# Side-chain changes in a nanobody against a CspA-family cold shock protein

A surface that mixes exposed aromatic rings with acidic and basic side chains poses a double problem: a binder must cover the rings without burying the neighbouring charges unpaired. The target here, a cold shock protein of the CspA family from Corynebacterium otitidis, presented such a surface across its strands and loops. The binder was a 122-residue nanobody.

Target sequence: MPRGKVKWYDADKGFGFASNPGFEDVYIGKQVLPEGVDELFPGQRVEFDFASGRRGPQALRLAVLDKPRTPHHKHSPEELNSMIEDVVRLLEGGVQSQLRNGRFPGRKEGEQVAEILRAIAAELDR

Starting nanobody: QVQLAESGGGLVQAGGSLRLSCAASGRTSSLYAMGWFRQAPGKERDFVAGINVDDGSTYYADSVKGRFTITRDNYKNTLYLQMDSLKPEDTAVYYCKGYLYDSLTGKYSSVWGQGTLVTVSS

The two are predicted to dock like this:
Amino acid sequence: MPRGKVKWYDADKGFGFASNPGFEDVYIGKQVLPEGVDELFPGQRVEFDFASGRRGPQALRLAVLDKPRTPHHKHSPEELNSMIEDVVRLLEGGVQSQLRNGRFPGRKEGEQVAEILRAIAAELDR
Amino acid sequence: QVQLAESGGGLVQAGGSLRLSCAASGRTSSLYAMGWFRQAPGKERDFVAGINVDDGSTYYADSVKGRFTITRDNYKNTLYLQMDSLKPEDTAVYYCKGYLYDSLTGKYSSVWGQGTLVTVSS
């Protein structure tokens, strides 16, 4: 199956285009997006089948090949370490103590900890 | 939880230049790409330019290629659109778009700014 990169996608209109090296750009309709994918971004690598349509090549199937990665850190090493220290305190002092007593943390506490963990994970997962 | 704020729009003579800015704030670590779209009066919103945050690659609509330049300042989390050789056809509300990916959930989403008006007079 051909591979290319998303040039653009407009989720409100429900369509966009991907490059097909050496050939015309390929139309991407909302219907060919994988389950759980509501948006595509410029430069996202994709694999597709296509056929001729009224306005040129049109994707019949589309798969997203890679998860995006950031090339640059959003936080300094000191900021990241401080975030890690904070989440360790929240986990040790609150979440784990509750779990050891057979209880889950409340929604607000859980949301706060999860947000910090997601930010740390994003910095570490390159 | 990403907010986008555009600025730099205004009135300019044909052949002139403007630079638009889009400041991103909030959970900007989720931004994996950004772009500019525009909507002329009575028309649908159209793609103008995009940039991939990961590798810095840029993408342009044919109508603006060679005249517009998209750039991003990683330290300020600010997207720019340098618009040169402006034409009356470039008159539109210009919107900044942020493309988001949550690596923990695998979910893709996006966010729009409020828009900034560019008027190009003959």

Residues are numbered sequentially along each chain, without an antibody numbering scheme. All structures and all effects on binding were computed, and none was measured. Each variant was compared with the template, meaning the best design up to that point, and every change refers to a nanobody residue.

## L31E/Y99N/L104R

L31E/Y99N/L104R was expected to hurt binding. In the template, Y99 of CDR3 lay against target E39, L40, F41 and P42, L104 rested on target R118 and A121, and L31 of CDR1 only grazed target K74. The variant could not be placed reliably, so its contacts were unknown. An arginine beside target R118 may have been repelled, but the three effects could not be separated.

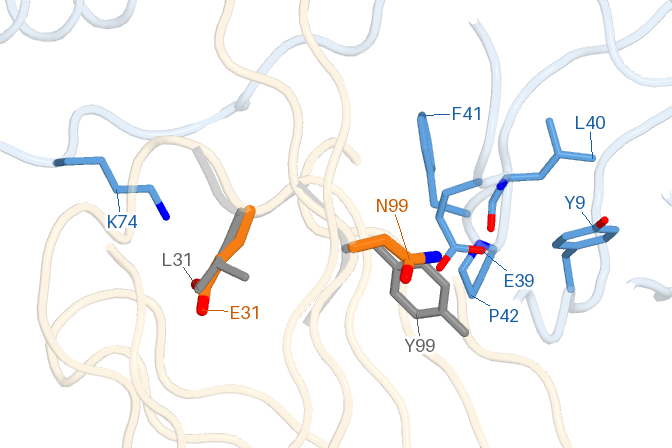
Y99N and L31E laid onto the template pose near target E39, F41, P42 and K74, with old side chains gray, new ones orange and target residues blue. Only one of the repeated predictions is pictured each time, with dashes for its possible hydrogen bonds; the description keeps to bonds found in a majority of the models.

## N52E/S103N

The pair N52E/S103N was also expected to hurt. N52 in CDR2 had hydrogen-bonded to the backbone of target P42, while S103 in CDR3 had brushed target A122 and D125. No dependable pose emerged. An asparagine amide can donate a hydrogen bond to a backbone carbonyl and a charged glutamate cannot, which offered a plausible explanation.

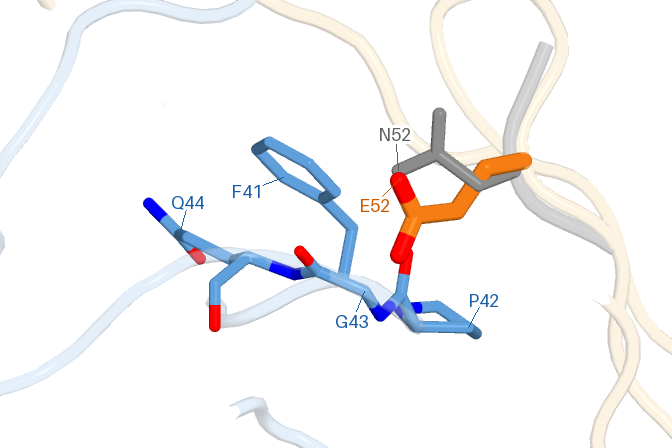
N52E laid onto the template pose beside target F41, P42, G43 and Q44.

## Y101K/S103K/Y108N

Three CDR3 changes, Y101K/S103K/Y108N, were together expected to hurt. Y101 had lain against target K67 and P68. Y108 had covered target V37, E39, F41, Q44 and P68 and hydrogen-bonded to Q44, whereas S103 was peripheral. The variant's position was uncertain. It probably suffered from losing a broad ring at 108, from bringing a lysine near target K67, or from both.

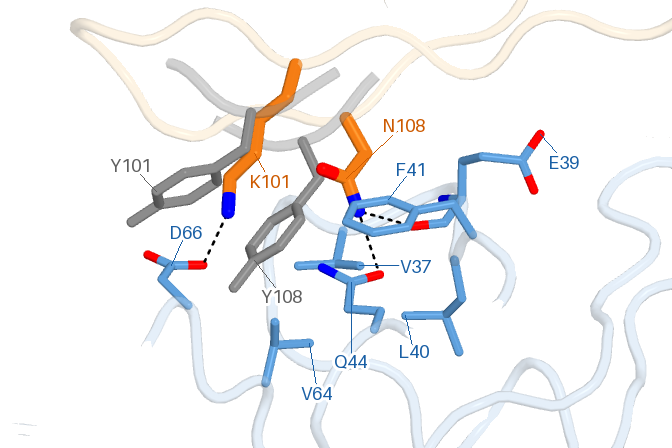
Y108N and Y101K with target V37, E39, F41, Q44 and V64.

## N52E/D54E/S103E

For N52E/D54E/S103E, the expected effect was again to hurt binding. The pose shifted, and E52 lost the bond to the target P42 backbone without finding another lasting partner. In CDR2, D54 had touched target R69 and P71, but E54 kept only P71. E103 made no stable contact.

Nanobody Y32 gained a bond to the P42 backbone but left target R69 and T70, and framework D46 came near the like-charged target D10. The starting design remained the template.

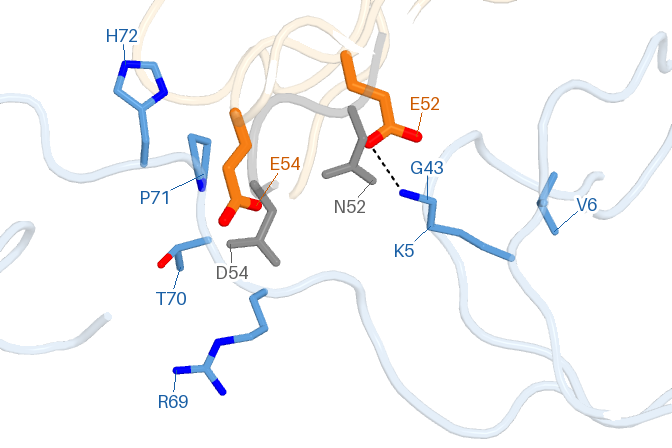
D54E and N52E with target G43, R69, T70 and P71.

## Y32W/S109R

Y32W/S109R was expected to make little difference. In CDR1, Y32 had rested on target P68, R69 and T70; the larger W32 kept P68 and R69 and reached F41. In CDR3, R109 lost the faint contact that serine had made with target E39. As the pose moved, the hydrogen bond from framework W112 to target D12 disappeared, along with some loop packing. Gains and losses may have cancelled, and the variant was not kept.

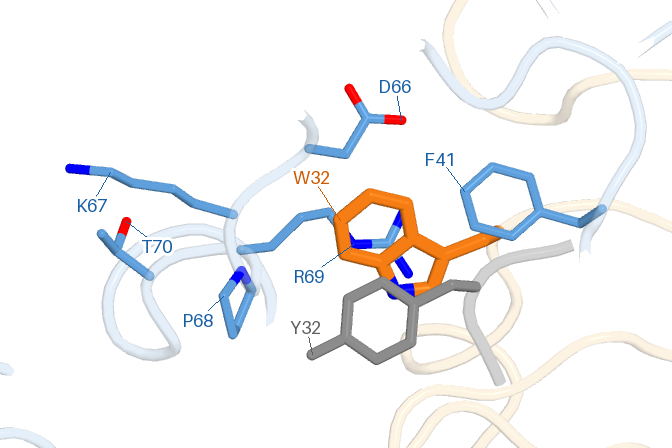
Y32W with target F41, P68, R69 and T70.

## Y32R/D54E/Y101E

Y32R/D54E/Y101E was expected to help, and it became the template. The pose shifted so that R32 lay against target F41 and R69, giving up P68 and T70. Arginine can pair its flat cationic end with an aromatic ring, which may have offset the like charge of R69. E101 kept target P68 but left K67, and E54 had no persistent contact.

Framework E44 gained packing with target K13, while the W112 bond to target D12 was lost. A glutamate at 101 plausibly suited the basic target loop, but the contacts did not clearly account for the gain.

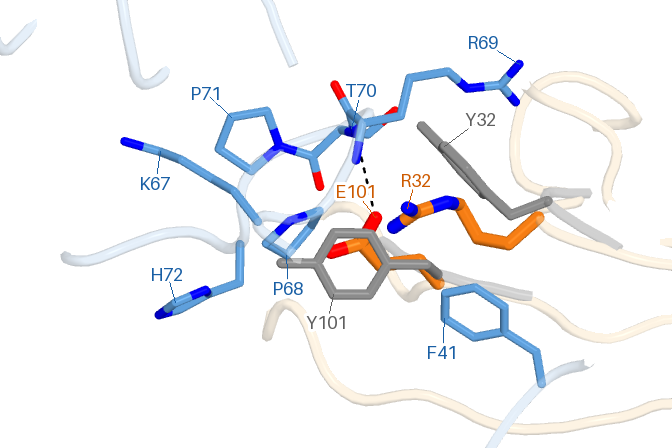
Y32R and Y101E near target F41, K67, P68 and R69, with the old binder laid onto the new pose.

## A33G/Y99T

Two smaller residues, A33G/Y99T, were expected to help further and were carried forward. A33 in CDR1 had packed against target F41 and P42, which G33 only skimmed. T99 retained target F41 alone from the stretch that tyrosine had covered. Elsewhere, framework F37 moved from target D10 to W8, and nanobody Y60 gained a backbone hydrogen bond to target K7. Removing bulk may have let the nanobody settle more closely onto the target strand.

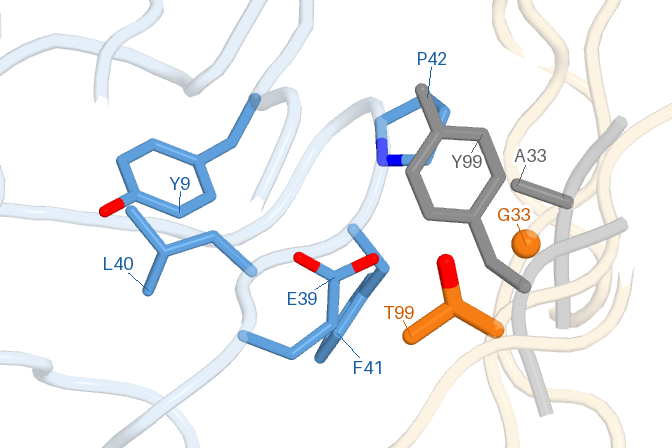
Y99T and A33G with target E39, L40, F41 and P42.

## S57N/S103N/L104V/Y108W

With S57N/S103N/L104V/Y108W, the changes were expected to help, and the template was updated with all four. Y108 had by then been touching only target E39 and F41. W108 kept both and extended to target V37, Q44 and V64, a largely nonpolar patch suited to an indole ring.

In CDR2, position 57 traded a marginal contact with target G43 for one with K5, and neither N103 nor V104 engaged the target consistently. Tryptophan was therefore the likeliest source of the gain, although it was not tested alone.

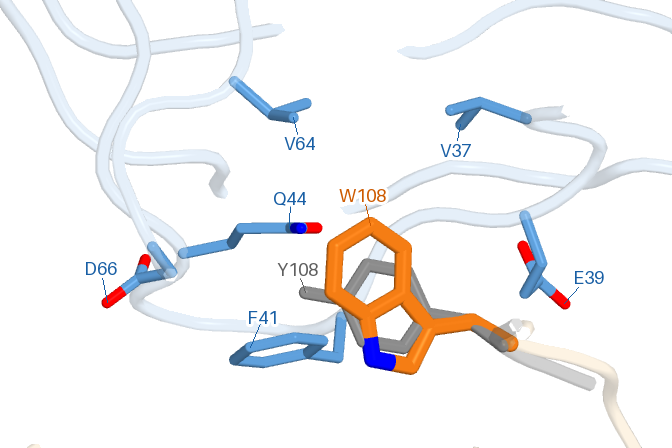
Y108W with target V37, E39, F41, Q44 and V64.

## S29R/L31P/R32Q

The CDR1 variant S29R/L31P/R32Q was expected to hurt and was set aside. S29 and L31 had each formed a backbone hydrogen bond with target R69. R29 bonded instead to target T70 and the backbone of R126, while P31, which has no backbone NH, barely reached R69. Q32 kept target F41 but lost R69. Neither the new bonds nor relief from the like charge appeared to compensate for releasing R69.

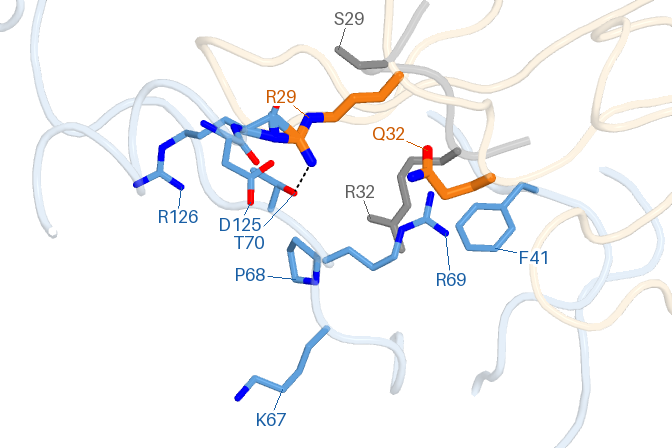
R32Q and S29R with target F41, R69, T70 and R126.

## R32D/K97V/W108H

R32D/K97V/W108H was expected to hurt substantially. In the template, K97 of CDR3 formed a salt bridge with target E39 and a hydrogen bond to the backbone of target Y9, and valine could supply neither. Histidine offered less surface than W108 for the patch around target V37 and V64, and aspartate lacked the reach of R32 toward target F41. With no credible pose, any of these losses could have been responsible.

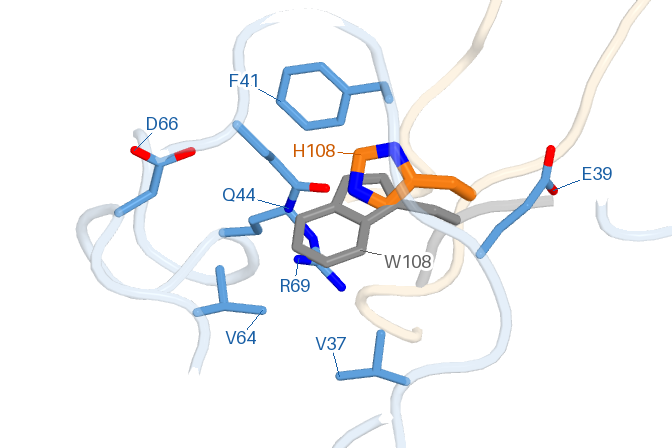
W108H with target V37, E39, F41, Q44 and V64.

## R32V/G33P/K107D/W108Y

The four changes R32V/G33P/K107D/W108Y were expected to hurt severely. R32 and W108 had both contacted target F41, G33 had sat just beside it, and K107 of CDR3 had grazed target G36. The variant could not be positioned with confidence. Tyrosine at 108 had been tolerated in earlier templates, so the shortened side chain at 32 or the rigid proline at 33 may have added to the cost.

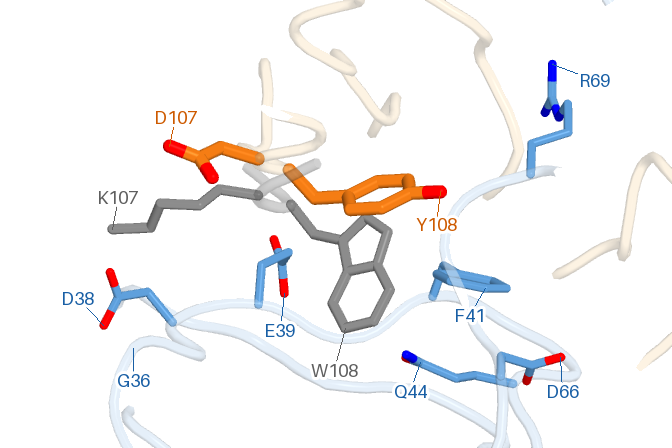
W108Y and K107D laid onto the template pose near target G36, D38, E39, F41 and Q44.

## V53T/S110I

V53T/S110I was expected to hurt by a wide margin. V53 in CDR2 had made only slight contact with target R69, but S110 in CDR3 had both touched and hydrogen-bonded to target E39. No reliable complex was obtained. Replacing a small hydroxyl group with a branched hydrocarbon next to a carboxylate seemed the more probable cause.

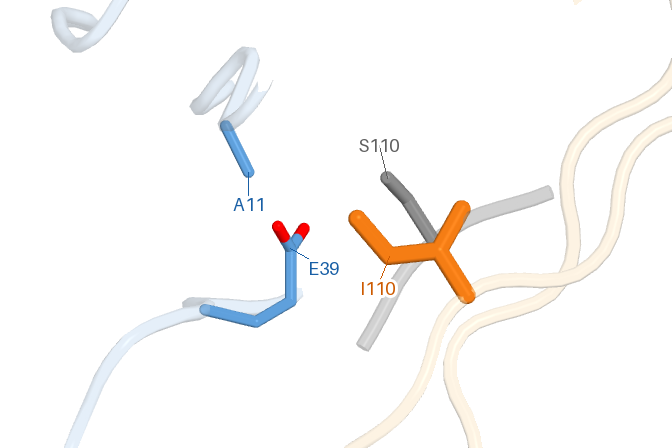
S110I with target A11 and E39.

## Y59L/S109N/S110N

Y59L/S109N/S110N was likewise expected to hurt greatly. Y59 in CDR2 had lain across target K7, P42 and G43, but the variant adopted a different pose, with L59 against target F23 and F50. Neither new asparagine held a contact, and the bond from position 110 to target E39 was gone. Weakening two separate anchors may have dislodged the nanobody.

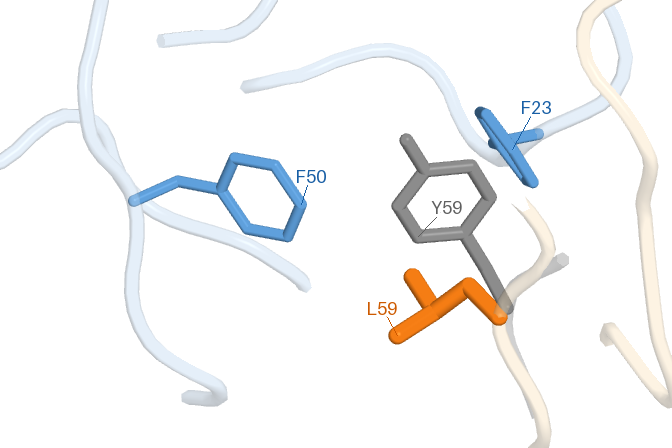
Y59L near target F23 and F50, with the old binder laid onto the new pose.

## N52D/T99Y/K107S

For N52D/T99Y/K107S, the changes were expected to hurt heavily. The variant had no trustworthy pose. Aspartate, like glutamate earlier, lacked the donor for the N52 bond to the target P42 backbone. Tyrosine restored the bulk at target F41 whose removal had accompanied an earlier gain, while K107 had only a glancing contact with target G36 to lose.

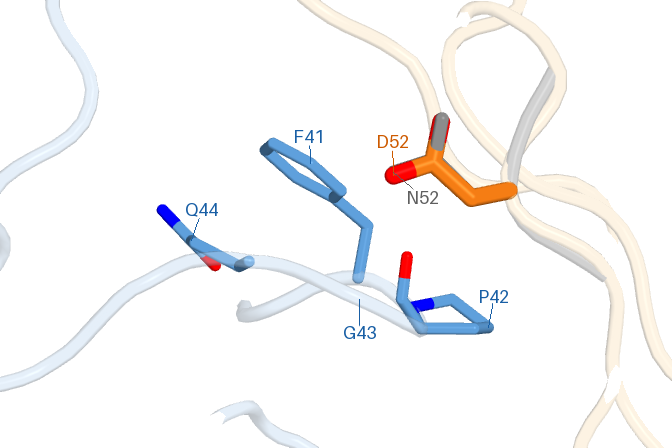
N52D laid onto the template pose beside target F41, P42, G43 and Q44.

## S29K/Y59A/E101D/S110T

S29K/Y59A/E101D/S110T was expected to hurt a great deal. The nanobody took a different pose, with A59 on target F23 instead of K7, P42 and G43. K29 lost the backbone bond to target R69. E101 had bonded to the R69 backbone, whereas D101 merely brushed target K5. T110 did not hold target E39 despite retaining a hydroxyl, though this may have followed from the displacement.

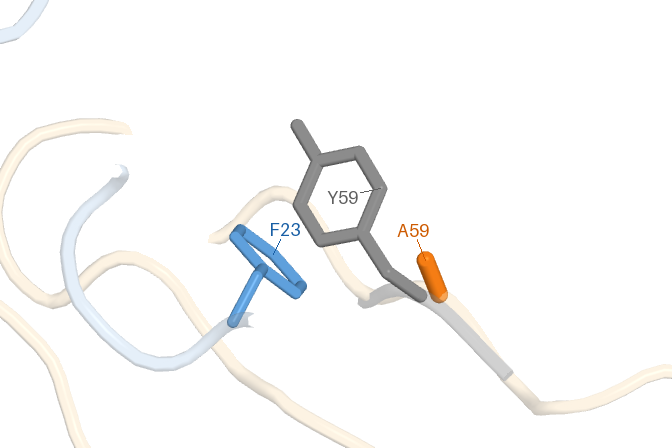
Y59A near target F23, with the old binder laid onto the new pose.

## Overall best design

The best design combined Y32R/A33G/D54E/S57N/Y99T/Y101E/S103N/L104V/Y108W. Its predicted binding was far better than that of the starting nanobody, and its interface was modelled with confidence.

Final nanobody: QVQLAESGGGLVQAGGSLRLSCAASGRTSSLRGMGWFRQAPGKERDFVAGINVEDGNTYYADSVKGRFTITRDNYKNTLYLQMDSLKPEDTAVYYCKGTLEDNVTGKWSSVWGQGTLVTVSS

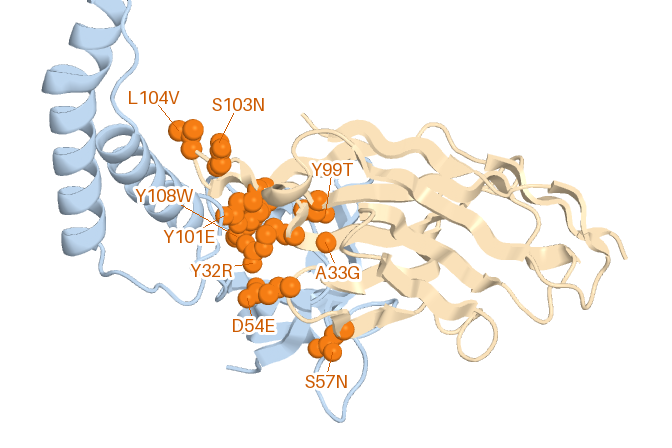
The final complex, with the target pale blue, the nanobody pale orange and side chains that differ from the start as orange spheres.

## What the predictions favored

The predictions favored surrounding target F41 with a long arginine at 32, a compact threonine at 99 and a broad tryptophan at 108, with glycine leaving room at 33. Polar anchors flanked this core: K97 and S110 at target E39, the N52 amide at the target P42 backbone, and E101 and the CDR1 backbone at target R69. Y59 covered target K7, P42 and G43. The unchanged framework placed F37 and F47 on target W8 and paired E44 and R45 with target K13, D10 and D12.

The predictions argued against acids at 52, loss of the lysine at 97 or the ring at 59, smaller side chains at 108, proline in CDR1 and replacement of S110. Because every variant carried several changes, these preferences remained inferences from combinations.